Student: How does an antibody grip a site where charged and polar side chains alternate with exposed backbone and a few hydrophobic groups?

Tutor: It has to replace the water it displaces with suitable partners. Our target is an AsnC family transcriptional regulator from Tropicimonas, possibly just one domain. All structures and effects here come from computation, not experiment.

Student: The target sequence is: MSQCVFVQIRCAPGTTYEVADAIALREIHSELYSTSGEFDLMLKLYIPEGEDVGHFINENVASVENIQRTLTTMTFRAF

The starting Fv is: VH: EVQLQESGAELMKPGASVKISCKATGYTFTGYFMEWIKQRPGHSLEWIGEILPLTGDIYYNEKVKGKVTFTADASSNTAYMQLSSLTSEDSAVYYCARMDKENVYWGQGTTLTVSS VL: DIELTQSPATLSVTPGDSVSLSCRASQSVRKFLHWYQQKSHESPRLLIKYADILDSGIPSRFSGSGSGTDFTLSINSVETEDFGVYFCQQDLGLQYTFGGGTKLDIK

Tutor: Numbering runs sequentially along each chain. HC and LC mark the antibody's heavy and light chains, and unprefixed residues are the target's. Each variant is compared with the template, the best design so far.

Student: Is LC D91L predicted to bind less well than the template?

Tutor: No, comparable binding is predicted, and the template stays. LC Asp91, in CDR-L3, hydrogen-bonds to Gln68 through both backbone and side chain. Leucine's side chain cannot, but the variant has no reliable pose, so the tie is unexplained.

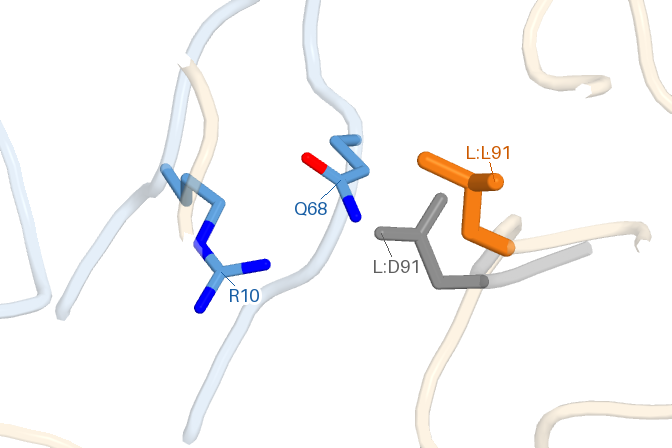
LC D91L near Arg10 and Gln68, with the old side chain gray, the new one orange and target residues blue. Each close-up shows one of several predicted models, with close polar atoms joined by dashes; only those that persist from model to model count as bonds in the text.

Student: Does LC F32Q cost us any predicted binding?

Tutor: Yes, binding is predicted to drop. LC Phe32, in CDR-L1, rests against Ala12, Ile67 and Gln68. The variant's placement is uncertain, but flexible, polar glutamine probably replaces that flat hydrophobic face poorly.

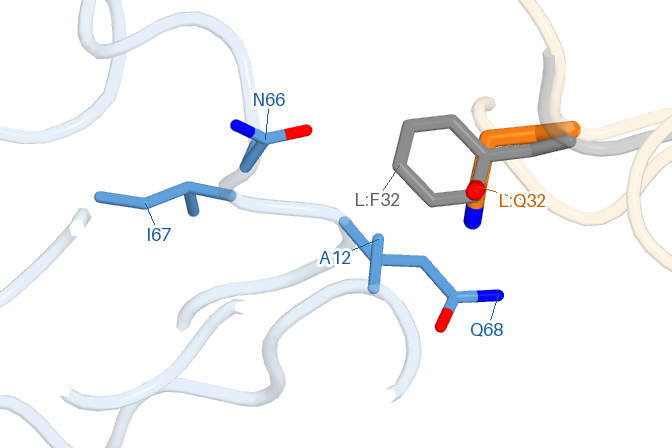
LC F32Q laid onto the template's pose, near Ala12, Ile67 and Gln68.

Student: Suppose HC E102L were present. Would we expect a poorer binder?

Tutor: Yes, the prediction is poorer. HC Glu102, in CDR-H3, has no consistent target contact, and the variant has no dependable pose, so contacts don't explain the loss.

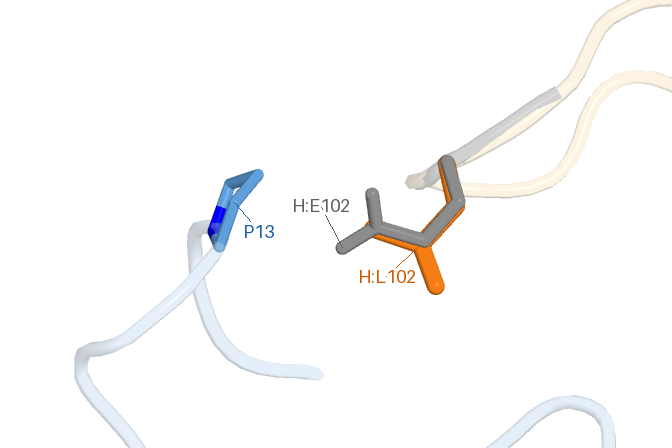
HC E102L near Pro13.

Student: Is LC F32G expected to bind less well than the template?

Tutor: Yes, weaker binding is predicted. Glycine removes the ring that covers Ala12, Ile67 and Gln68. The pose is unresolved, but both replacements suggest that this packing matters.

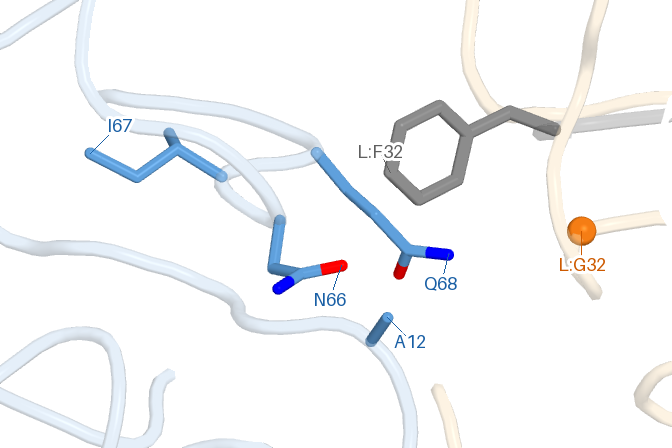
LC F32G near Ala12, Ile67 and Gln68.

Student: Does HC K101W cost anything in the model?

Tutor: Yes, modelled binding falls. HC Lys101, in CDR-H3, lies against Pro13 and forms a salt bridge with Asp40. Tryptophan cannot be placed confidently, and its lack of positive charge is a plausible cause.

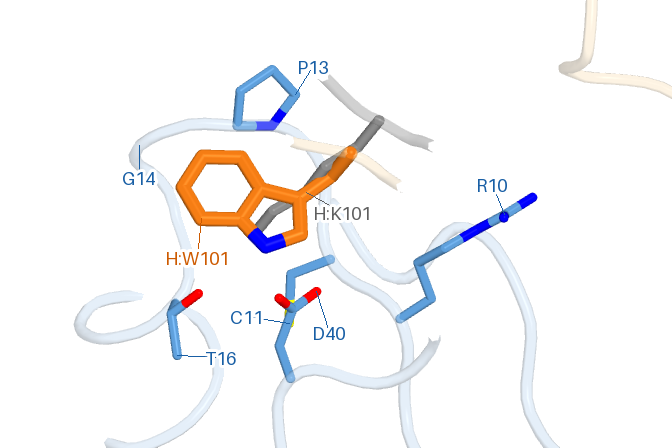
HC K101W near Arg10, Pro13 and Asp40.

Student: Suppose we had LC D91N. Is a poorer binder predicted?

Tutor: Yes, a poorer one is predicted. Asparagine could in principle keep aspartate's hydrogen bonds to Gln68, but no trustworthy pose emerges. Lost charge alone seems an inadequate explanation, since neutral leucine holds level.

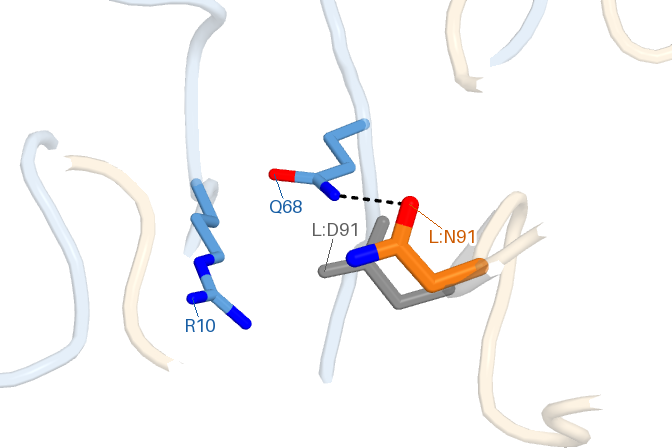
LC D91N near Arg10 and Gln68.

Student: Would LC L92S be predicted to bind less well?

Tutor: Yes, weaker binding is expected. LC Leu92, in CDR-L3, only grazes Ile67 and Gln68. Serine may give up some hydrophobic cover or alter the loop, though the pose is too uncertain to tell.

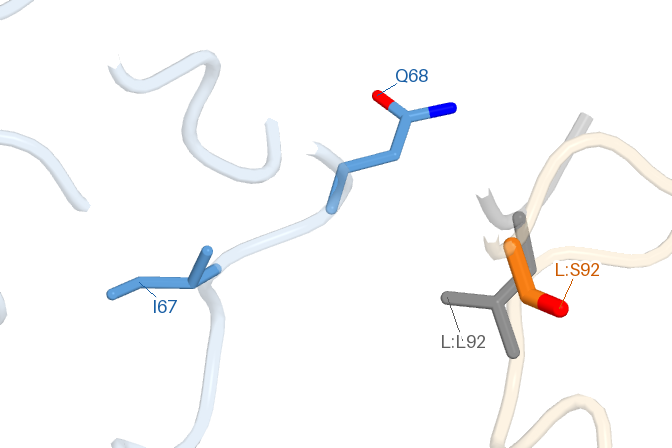
LC L92S near Ile67 and Gln68.

Student: Does LC D91W carry a predicted cost?

Tutor: Yes, computed binding is weaker, again without a settled pose. Tryptophan may be too bulky for the space where aspartate meets Gln68.

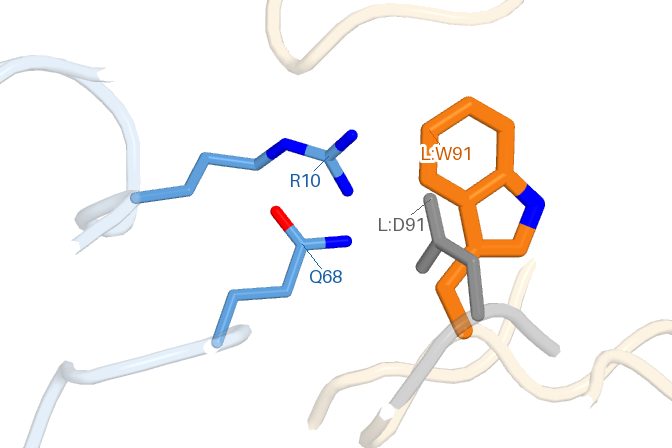
LC D91W near Arg10 and Gln68.

Student: Suppose LC L94N were present. Would the model show a poorer binder?

Tutor: No, a better one is predicted, and it becomes the template. In CDR-L3, LC Leu94 merely brushes Arg69 and Thr70, whereas asparagine hydrogen-bonds to Arg69. An amide plausibly suits that charged neighbour better. LC Arg30 also gains hydrogen bonds to the backbone of Ala62 and Val64, which may contribute.

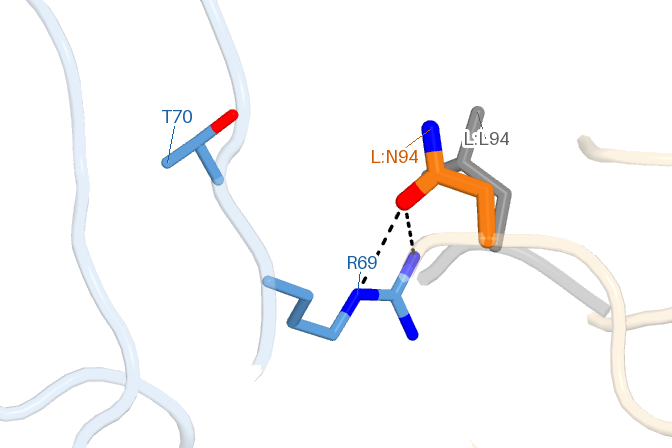
LC L94N near Arg69 and Thr70.

Student: Is HC K101Y expected to bind less well than this template?

Tutor: Yes, weaker binding is predicted. Tyrosine settles against Arg10 and Pro13, and LC Lys31 gains a hydrogen bond to Asn66, but the Asp40 salt bridge disappears. The new contacts apparently cannot make up for it.

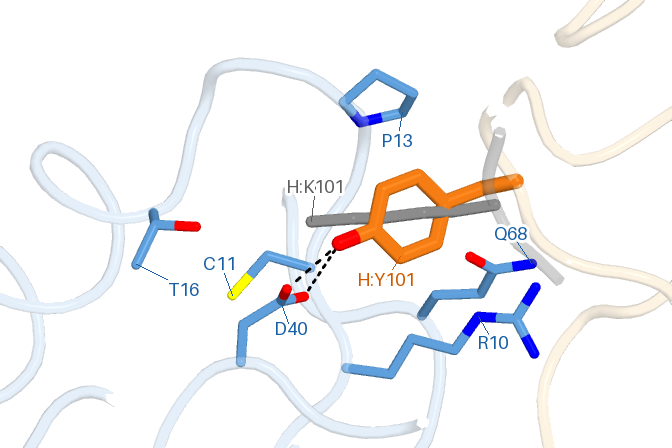
HC K101Y near Arg10, Pro13 and Asp40.

Student: Does LC D91T cost us any modelled binding?

Tutor: No, it gains predicted binding and joins the template. Threonine keeps the backbone and side-chain hydrogen bonds to Gln68, while HC Lys101 picks up packing against Arg10. Threonine's compact, branched shape may fit well. Polarity alone is no explanation, since asparagine fares worse than leucine on the earlier template.

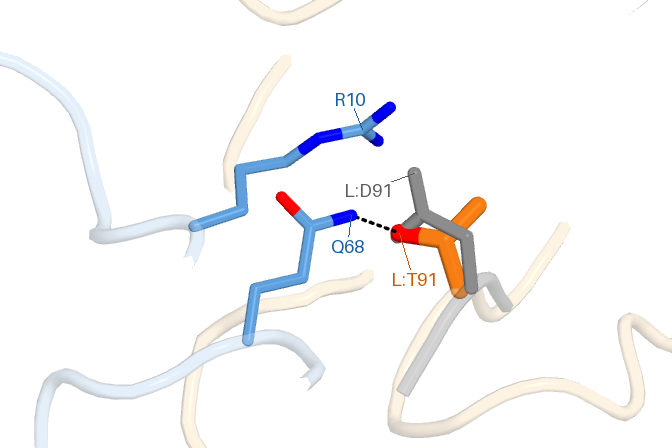
LC D91T near Arg10 and Gln68.

Student: Suppose we add LC G93E. Is the result expected to bind more poorly?

Tutor: Yes, far more poorly in the prediction. LC Gly93, in CDR-L3, makes a backbone-to-backbone hydrogen bond with Gln68. The variant lacks a credible pose, but such a close approach may leave no room for glutamate, or require a conformation that favors glycine.

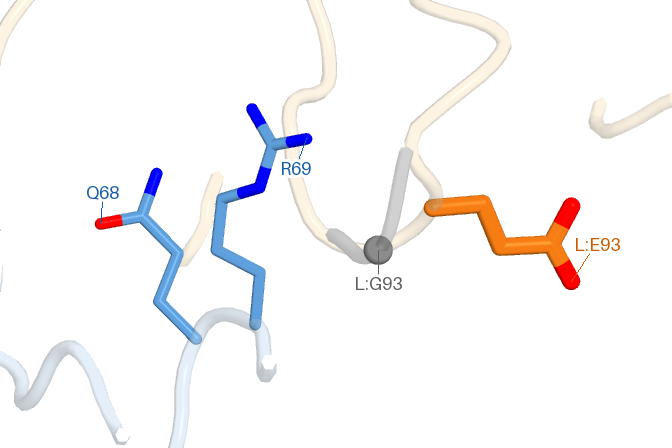
LC G93E laid onto the template's pose, near Gln68 and Arg69.

Student: Would HC Y32G be expected to weaken binding?

Tutor: No, better binding is predicted, and the change is carried forward. In this template HC Tyr32, in CDR-H1, makes only glancing contact with Glu38, as does the glycine. However, HC Arg98 gains a salt bridge with Glu38, and LC Arg30 a hydrogen bond to the backbone of Ser63. Removing the ring may let the charges meet.

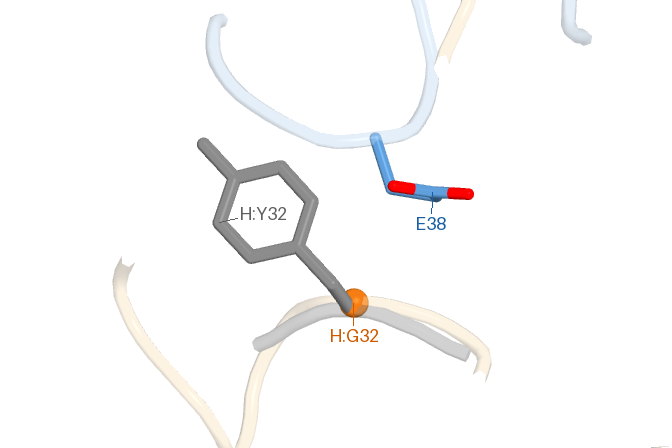
HC Y32G near Glu38.

Student: Does HC G31D cost anything in predicted binding?

Tutor: No, predicted binding holds, and the template stays. Either residue at this CDR-H1 position only skims Glu38. LC Arg30 loses its bond to Ser63, with little apparent consequence.

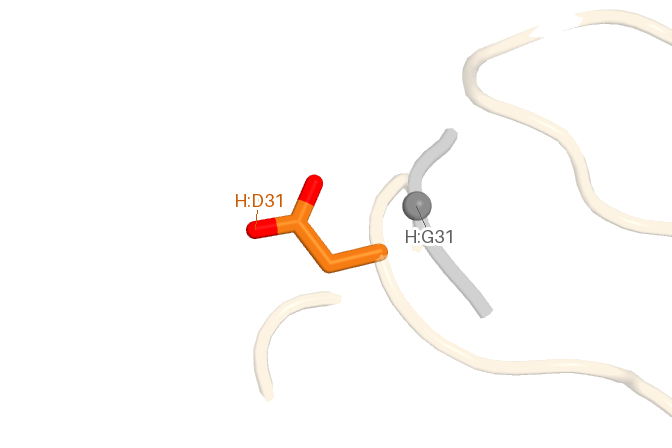
HC G31D, with no target residue close enough to draw.

Student: Suppose HC K101I were present. Would we expect a poorer binder?

Tutor: Yes, a far poorer one is predicted. Isoleucine keeps the packing against Arg10 but loses lysine's Asp40 salt bridge and its hydrogen bond to the backbone of Gly37. The LC Arg30 bond to Ser63 goes too. All the replacements here lack lysine's charged tip, which is probably what matters.

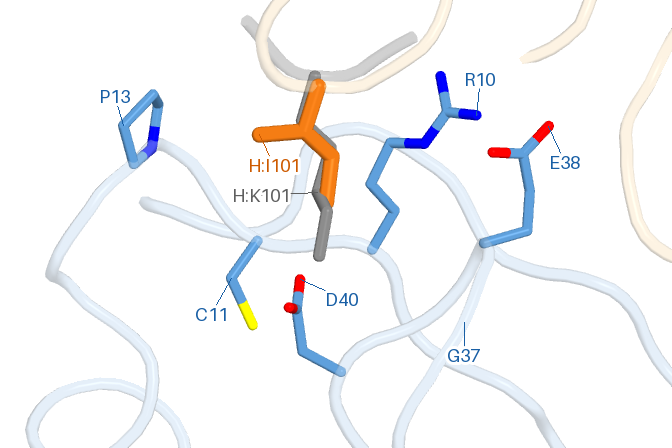
HC K101I near Arg10, Gly37 and Asp40.

Student: Is HC D57T predicted to bind less well?

Tutor: No, comparable binding is expected, so it is not kept. HC Asp57, in CDR-H2, leans on Leu71, which threonine hardly reaches. LC Asn94 gains a hydrogen bond to the backbone of Thr70, perhaps offsetting that.

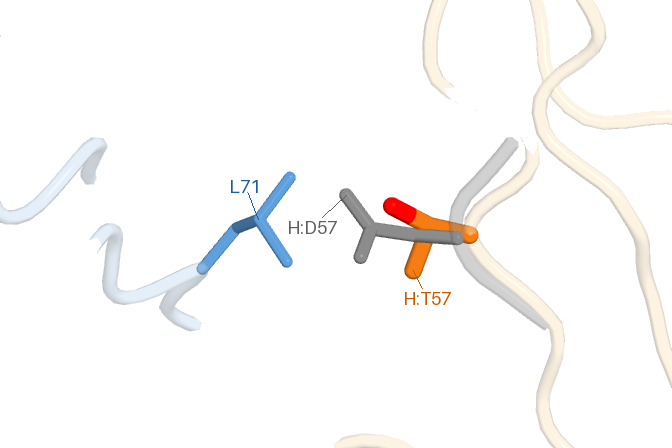
HC D57T near Leu71.

Student: Which design comes out best overall?

Tutor: The one combining LC L94N, LC D91T and HC Y32G. It is predicted to bind far better than the start, with moderate confidence in the modelled interface.

Its sequence is: VH: EVQLQESGAELMKPGASVKISCKATGYTFTGGFMEWIKQRPGHSLEWIGEILPLTGDIYYNEKVKGKVTFTADASSNTAYMQLSSLTSEDSAVYYCARMDKENVYWGQGTTLTVSS VL: DIELTQSPATLSVTPGDSVSLSCRASQSVRKFLHWYQQKSHESPRLLIKYADILDSGIPSRFSGSGSGTDFTLSINSVETEDFGVYFCQQTLGNQYTFGGGTKLDIK

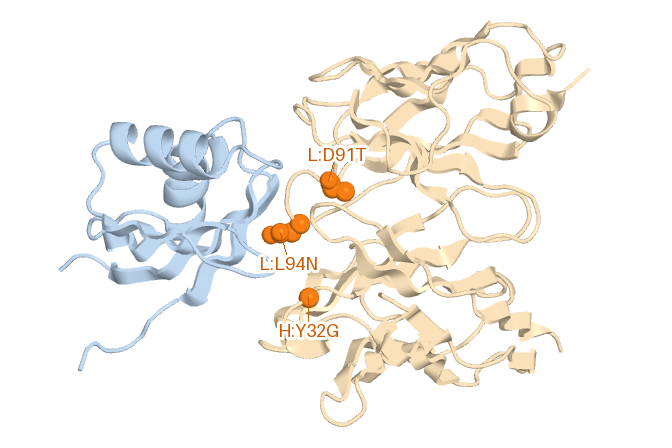
The final complex, with the target pale blue, the binder pale orange and the changed side chains as orange spheres.

Student: So what does this target want from a binder?

Tutor: The predictions favor close polar pairing with the strand bearing Gln68 and Arg69: threonine at LC 91, glycine at LC 93 and asparagine at LC 94. They favor hydrophobic cover from LC Phe32 and LC Leu92 around Ile67 and Gln68, lysine at HC 101 for Asp40, and glycine at HC 32, which may help HC Arg98 reach Glu38.

Other contacts persist but are untested: LC Arg30 with the backbone from Ala62 to Ile67, HC Glu50 with Arg69, and HC Phe33 with Glu38 and Phe39. HC 31 and HC 57 tolerate the changes tried.

The predictions argue against trading HC Lys101 for a hydrophobic or aromatic residue, removing the LC Phe32 ring, or placing glutamate at LC 93, tryptophan or asparagine at LC 91, or leucine at HC 102.